# Substitutions at the interface of a minibinder and a DUF4440 protein

## The starting design and its pose

The starting design is a 74-residue helical minibinder directed at a DUF4440 domain-containing protein from Alteromonadaceae. All structures and effects on binding described here are computational predictions, and none has been measured.

Target sequence: MREISYSLTFFLFLVSFATSSASSPQCHTNEITEKIVQQRDLFNKAIKEADADAIAAILSESVILVTGSDSVLFTGKQAQLDIWQSDFDKGDERDIYLRTTQCVTISNLGFLAMEYGEWKGSRGDNLLFSGSYSAKWRFNNASQSWLLEAEIYMTDFVK

Starting binder sequence: SIASISQEELRRRFRRAPGGRSFDSSFARLVRLRMRAQRGEISPEEARREFREIIRELARRNPELAREIERAAE

Predicted starting complex, target first:
């Protein structure tokens, strides 16, 4: 009776640990994670400042973007930059997008990563819509930086 | 009324129009407004008011697309 009790207690402790590990994506918190978050922060800053050159420095040449509401596919760096520039030409009437990284997973190949997060689109203090995104990053040896090679957005909420 | 335009028709018009493939919230807001109007969650008066507001904002950058959406909603 007492030996079974100890085994059950140990088993419950292991099950609790195992279920935590099995039920969540593996989110890494290391130097690569920090660099990807820094690139995301630079992207957010570039959007806020209407700085298309800063965005260009983050995008890979072959970057792919799927938009969140109407699922438009943009293929290539220049296609995405043209849309950002068109948005920036709106001046103060444009929506400001803020992306917040929630999780980064890093490939054991060392040069690939996935980012998952949430985004908000606002005009001034007025939140207009928001949602989630995933993004794929690749380390570029020539620039010694992580570049964005794919993004998929989904609109979760519209005010 | 905005409820007379299908979501697929709205998407096609935004995708075809010069400058319609953008990061603007107007498409998402029109789709949601259409849904609320179809479900009777807002009065016809409120739907027209919200429609005019969305169209006014769209017209500042894309007046041709704004006119197309207005005509399609009549």
């Amino acid at each position: 009776m007492r030996e079974i009790s100890y085994s059950l207690t140990f088993f419950l402790f292991l099950v609790s640990f195992a279920t935590s590990s099995a039920s969540s994506p593996q989110c890494h918190t290391n130097e690569i994670t920090e660099k990807i978050v820094q690139q995301r922060d630079l992207f957010n800053k570039a959007i806020k400042e209407a700085d298309a050159d800063a965005i260009a420095a983050i995008l890979s040449e072959s970057v792919i973007l799927v938009t969140g509401s109407d699922s438009v596919l943009f293929t290539g760096k220049q296609a995405q930059l043209d849309i950002w520039q068109s948005d920036f030409d709106k001046g103060d009437e444009r929506d400001i997008y803020l992306r917040t990284t929630q999780c980064v997973t890093i490939s054991n190949l060392g040069f690939l990563a996935m980012e998952y997060g949430e985004w908000k689109g606002s005009r001034g203090d007025n939140l207009l819509f928001s949602g989630s995104y995933s993004a794929k990053w690749r380390f570029n040896n020539a620039s010694q930086s992580w570049l964005l090679e794919a993004e998929i957005y989904m609109t979760d909420f519209v005010k | 009324s905005i409820a007379s335009i299908s979501q697929e028709e709205l998407r096609r018009r935004f995708r075809r129009a010069p400058g319609g493939r953008s990061f603007d919230s107007s498409f998402a807001r029109l789709v949601r407004l259409r849904m609320r109007a179809q479900r009777g969650e807002i009065s016809p008066e409120e739907a027209r008011r919200e429609f005019r507001e969305i169209i006014r904002e769209l017209a500042r950058r894309n007046p041709e697309l704004a006119r197309e959406i207005e005509r399609a909603a009549e």

The binder meets the target with three helices and a loop. Helix 1 lies beside target residues Asp70 to Val72, and the following loop sets the binder's Phe23 among the target's Leu65, Ile83, Trp84 and Tyr97. Helix 2 reaches the target's Asp95, Phe129 and Val158, while helix 3 faces its charged Lys90, Glu93 and Arg123.

Each variant is built on, and compared with, the best design so far, called the baseline. All substitutions are in the binder.

## Charged positions around the interface

The first variant combines p.Arg15Met in helix 1 with p.Arg61Tyr in helix 3. Arg15 rests against the target's Val72, while Arg61 leans on the target's Lys90, close to the positive charges of both that residue and Arg123. The predicted affinity shows a large decline from the baseline. No reliable pose emerges, so the new contacts are unknown and neither substitution can be singled out. The starting design is retained.

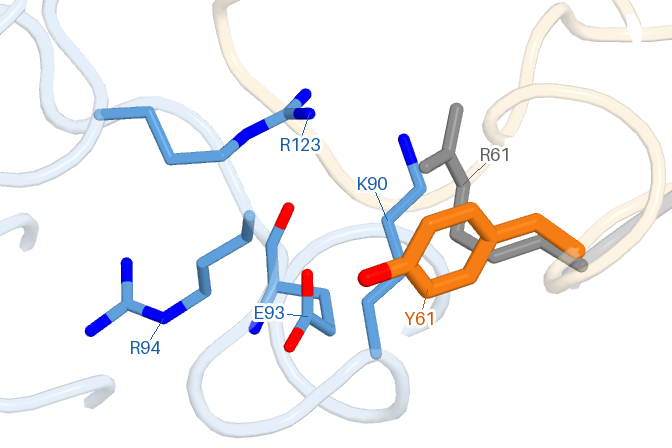
Close-up of p.Arg61Tyr laid onto the earlier pose near target Lys90, Glu93, Arg94 and Arg123, with the old side chain gray, the new one orange and target residues blue. In every panel, a dashed line is a polar contact in that particular model; the text counts only contacts that most of the models share.

The next variant pairs p.Arg32Met with p.Glu57Leu. Arg32, in helix 2, touches the target's Val158 and hydrogen-bonds to its backbone; Glu57, in helix 3, forms a salt bridge with the target's Arg123. The likely effect of the pair is that binding gets much weaker. The binder cannot be placed with confidence. Neither nonpolar replacement can make its predecessor's polar interaction, though either loss, or both, could be responsible.

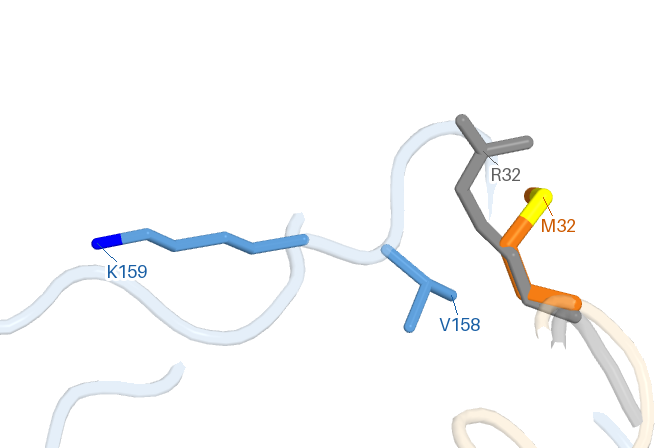
Close-up of p.Arg32Met with target Val158 and Lys159.

Substitutions p.Asp24Glu and p.Ala28Asp lie on either side of the start of helix 2. Asp24 sits near the like charge of the target's Asp95, and Ala28 lies against the target's Phe129. The modelled interaction loses much of its strength against the baseline, and its geometry is uncertain. Glutamate keeps the negative charge at position 24, while aspartate would bring another up to an aromatic ring. Either could be unfavorable.

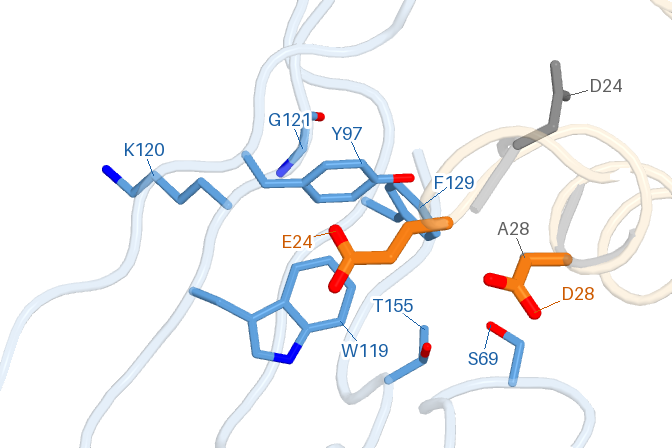
Close-up of p.Asp24Glu and p.Ala28Asp laid onto the earlier pose, with target residues including Ser69, Tyr97, Trp119 and Phe129.

## The binding face of helix 2

Substitution p.Arg32Val, made alone, replaces the arginine that hydrogen-bonds to the backbone of the target's Val158. Compared with the baseline, this variant is predicted to bind more weakly. Val32 still touches Val158 but cannot form the hydrogen bond. Elsewhere, the binder's Ser25 loses its backbone bond to the target's Asp95 and its contact with Leu128. The binder's Arg15 gains bonds to the backbone of target Asp70 and Ser71, and its Asp24 is no longer near Asp95, but these changes apparently do not compensate. Arg32 may help to seat the whole helix.

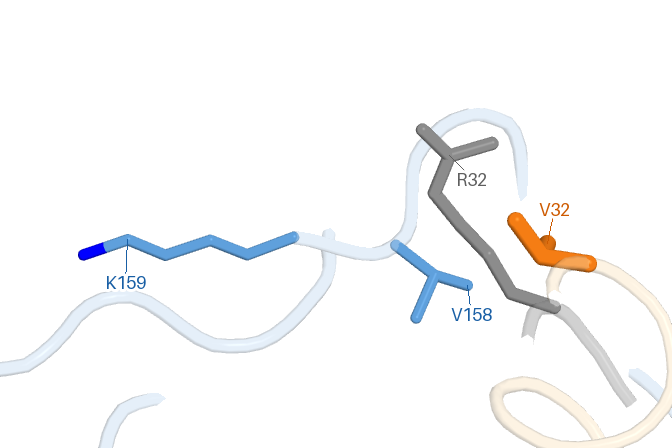
Close-up of p.Arg32Val with target Val158 and Lys159.

Substitution p.Phe27Leu changes the ring that lies over the target's Ser69 and Asp70. Computed affinity falls far below the baseline, and no dependable pose is found. Leucine is also hydrophobic, so the size or flat face of phenylalanine may be what suits this target loop.

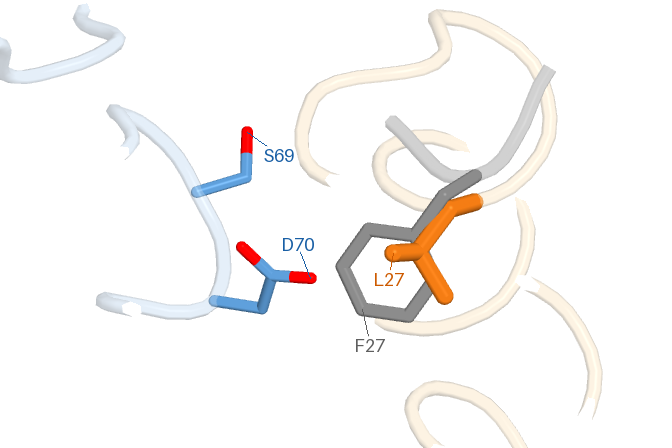
Close-up of p.Phe27Leu with target Ser69 and Asp70.

Substitution p.Arg32Phe puts an aromatic ring in place of the arginine at the target's Val158. Its expected effect is much weaker binding, with the binder's position left unresolved. Methionine, valine and phenylalanine differ in shape, but none can hydrogen-bond to the target backbone as arginine does, a plausible common cause. The starting design remains the baseline.

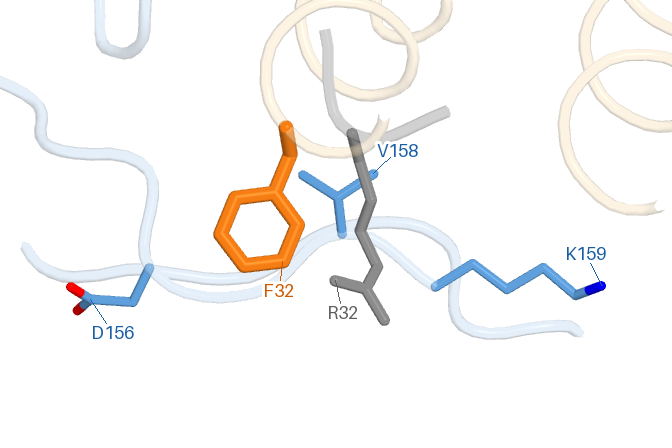
Close-up of p.Arg32Phe with target Asp156, Val158 and Lys159.

## Helix 3 and the surface around target Asp95

Substitution p.Arg61Trp removes the positive charge that sits near the target's Lys90 and Arg123, at a position that also touches Lys90. The predicted interaction is far weaker than that of the baseline, and no trustworthy pose results. Relief of charge repulsion is apparently not enough. Together with the Tyr61 variant, this suggests that a rigid ring suits this polar site less well than a long, flexible side chain.

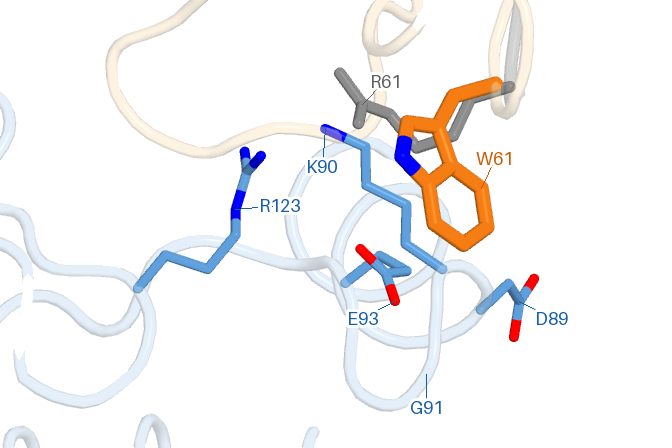
Close-up of p.Arg61Trp laid onto the earlier pose, with target residues including Lys90, Glu93 and Arg123.

Another variant joins p.Asp24Glu to p.Ser25Gly. Asp24 neighbors the target's Asp95, while Ser25 hydrogen-bonds to that residue through both backbone and side chain and touches the target's Leu128 and Phe129. Against the baseline, the variant is expected to bind far more weakly. Its placement is uncertain. Glycine lacks the hydroxyl and could loosen the start of helix 2, but Glu24 also appeared in an earlier variant that fared poorly, so the cause remains open.

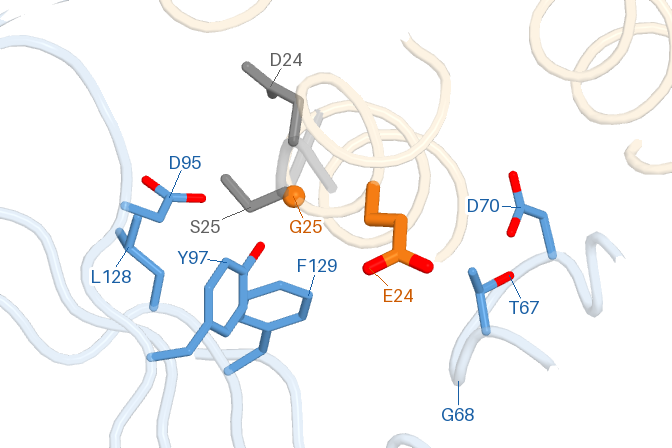
Close-up of p.Asp24Glu and p.Ser25Gly laid onto the earlier pose, with target residues including Asp95, Tyr97, Leu128 and Phe129.

Substitution p.Arg15Met returns, now with p.Glu57Trp. These replace the arginine against the target's Val72 and the glutamate paired with the target's Arg123. The predicted affinity shows a large improvement over the baseline. Met15 keeps the Val72 contact, and Trp57 spreads across the target's Glu93, Arg94 and Arg123. The binder's Ser25 gains a hydrogen bond to Arg123, its Arg29 reaches the target's Leu128, and its Arg61 is no longer close to the charges of Lys90 and Arg123.

An indole ring can lie along arginine side chains, and methionine suits a valine neighbor, so both substitutions may contribute; neither is tested alone. The result also makes Tyr61 the likelier liability in the first variant. Met15 and Trp57 are carried forward as the new baseline.

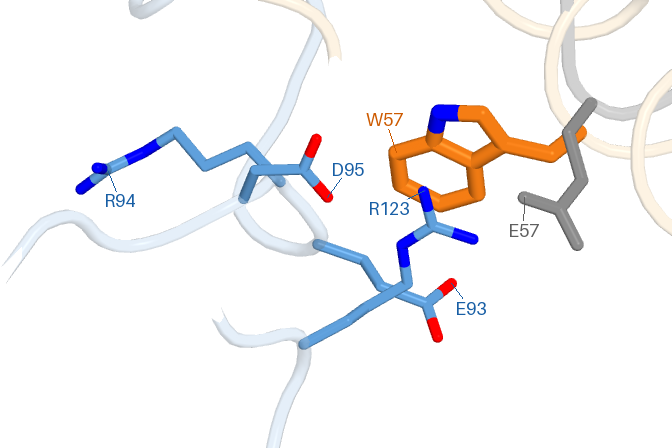
Close-up of p.Glu57Trp with target Glu93, Arg94, Asp95 and Arg123.

## Helix 1 and the following loop

Substitution p.Phe23Met alters the loop residue that nestles among the target's Leu65, Ile83, Trp84 and Tyr97, with its backbone hydrogen-bonded to Tyr97. The likely effect is that binding gets much weaker. No convincing pose is obtained. A slender, flexible methionine probably fills this hydrophobic pocket less well than a ring, and it lacks aromatic contacts with Trp84 and Tyr97.

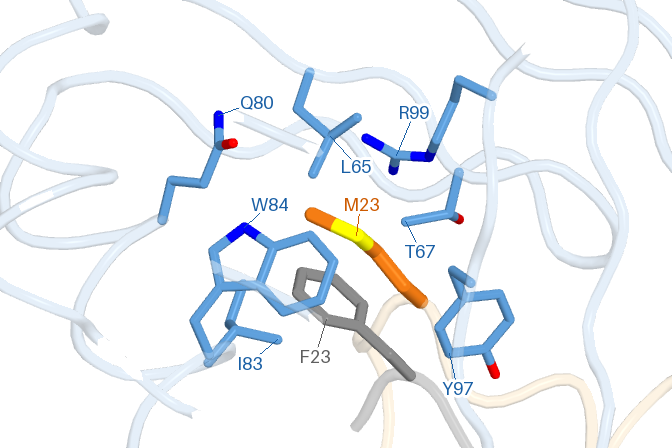
Close-up of p.Phe23Met with target residues including Leu65, Ile83, Trp84 and Tyr97.

Substitution p.Met15Leu exchanges one hydrophobic side chain for another beside the target's Val72. The modelled interaction gains strength over the baseline. Leu15 touches the same valine, so the contacts alone do not explain the gain; leucine may fit more snugly or give up less flexibility on binding. The baseline now carries Leu15 and Trp57.

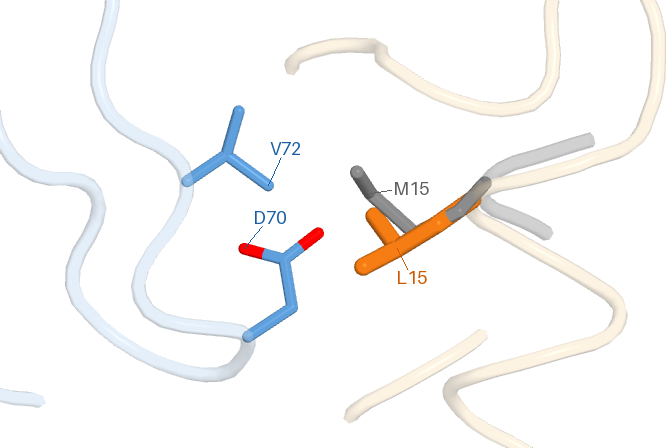
Close-up of p.Met15Leu with target Asp70 and Val72.

Substitution p.Arg11Gln changes the helix 1 residue that lies against the target's Asp70 and hydrogen-bonds to its backbone. Set against the baseline, the variant is predicted to bind much more weakly. It has no well-defined pose. Glutamine can donate hydrogen bonds, but it is shorter and uncharged, and may fail to reach or attract this acidic loop.

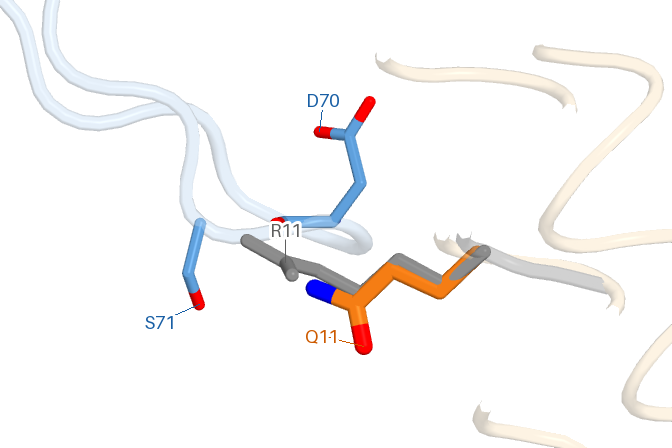
Close-up of p.Arg11Gln laid onto the earlier pose, with target Asp70 and Ser71.

## The approach to helix 2

Substitution p.Ser25Tyr enlarges a residue that now hydrogen-bonds to the target's Asp95 and Arg123 and touches its Leu128 and Phe129. Computed affinity drops sharply from the baseline. Tyr25 still touches Leu128 and Phe129, reaches the target's Val158 and bonds to the backbone of Lys159, but the bonds to Asp95 and Arg123 are gone. The pose shifts, separating the binder's Arg21 from target Phe74 and its Arg29 from Leu128. The ring seems too large for the space that serine occupies.

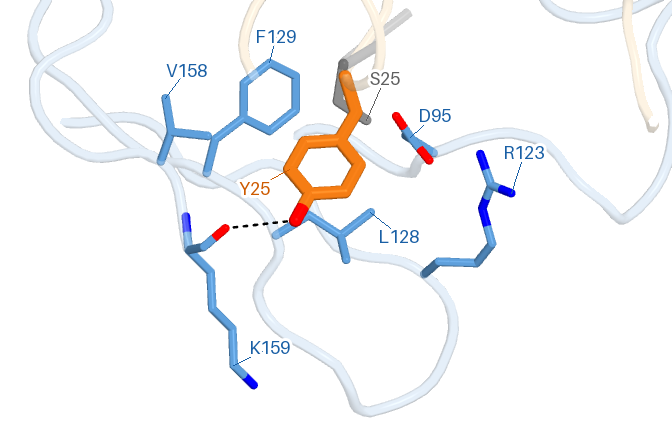
Close-up of p.Ser25Tyr with target Asp95, Arg123, Leu128, Phe129, Val158 and Lys159.

Substitutions p.Leu15Val and p.Arg21Gln shorten two side chains, which rest on the target's Val72 and Phe74 respectively. The expected effect is much weaker binding, and the complex cannot be modelled reliably. Valine has less reach and favors helices less than leucine, while glutamine lacks the charge that can draw arginine to an aromatic ring. Their effects cannot be separated.

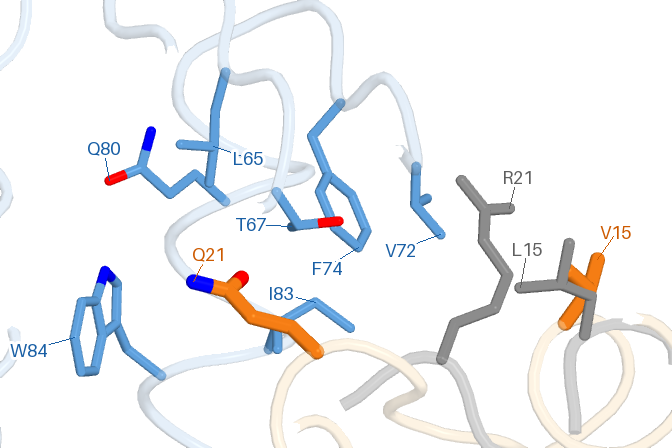
Close-up of p.Arg21Gln and p.Leu15Val laid onto the earlier pose, with target residues including Leu65, Val72 and Phe74.

Substitution p.Ser22Pro affects a loop residue that only grazes the target's Ile83. The predicted interaction loses a great deal of strength against the baseline, and no credible pose remains. So slight a contact does not account for this. Proline restricts the backbone and may distort the loop that presents the binder's Phe23.

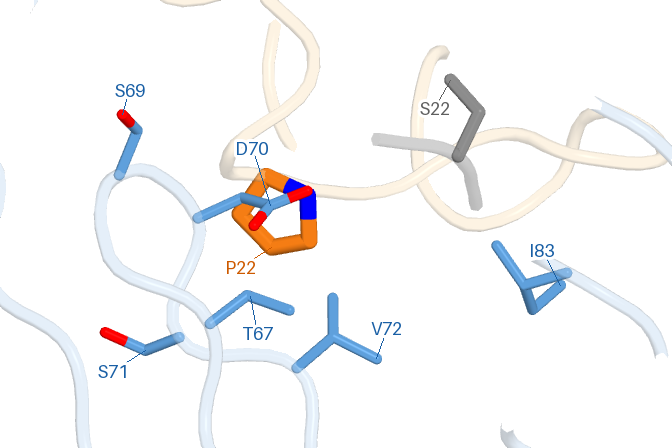
Close-up of p.Ser22Pro laid onto the earlier pose, with target residues including Thr67, Val72 and Ile83.

Substitution p.Ser25Met places a flexible, nonpolar side chain where serine bonds to the target's Asp95 and Arg123. Relative to the baseline, the variant is predicted to bind far more weakly. Met25 touches the target's Tyr97 and Phe129 but makes none of serine's hydrogen bonds. The binder's Ala28 loses contact with target Phe129 and Val158, and its Arg29 trades Leu128 for Phe129. With the glycine and tyrosine variants, this points to a need for a small side chain that can hydrogen-bond.

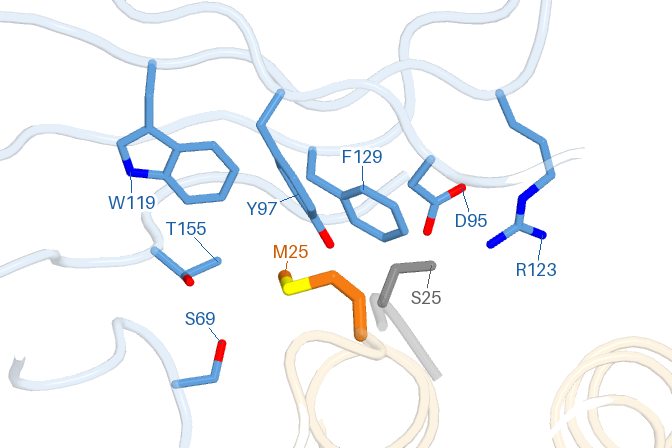
Close-up of p.Ser25Met with target residues including Asp95, Tyr97, Arg123 and Phe129.

## The best design and what the target favors

The best design differs from the start by p.Arg15Leu and p.Glu57Trp. It is predicted to bind far more strongly, and its interface is modelled with confidence.

Final binder sequence: SIASISQEELRRRFLRAPGGRSFDSSFARLVRLRMRAQRGEISPEEARREFREIIRWLARRNPELAREIERAAE

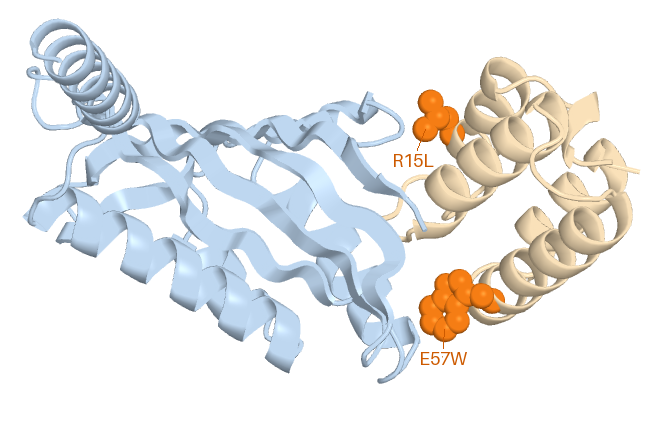
The whole final complex, with the target pale blue, the binder pale orange and the side chains that differ from the start as orange spheres.

The predictions favor aromatic rings at binder position 23, in the target pocket formed by Leu65, Ile83, Trp84 and Tyr97, and at position 27, over the target's Ser69 and Asp70. Position 15 does best with leucine against the target's Val72. Tryptophan at position 57, covering the target's Glu93, Arg94 and Arg123, is part of the largest predicted gain, though its own share is unknown.

Polar contacts appear equally important. Binder position 25 favors serine, bonded to the target's Asp95 and Arg123. Positions 11 and 32 favor arginines that reach the target backbone at Asp70 and Val158. Position 61 also favors arginine, which in the best design forms a salt bridge with the target's Asp87 and bonds to the backbone of Asp87 and Glu93.

The predictions argue against nonaromatic replacements at binder positions 23 and 27, bulk at 25, proline at 22, a shorter neutral residue at 11, nonpolar residues at 32 and rings at 61. Glycine at 25, valine at 15, glutamine at 21, glutamate at 24, aspartate at 28 and leucine at 57 appear only in disfavored pairs, so they warrant caution on weaker evidence.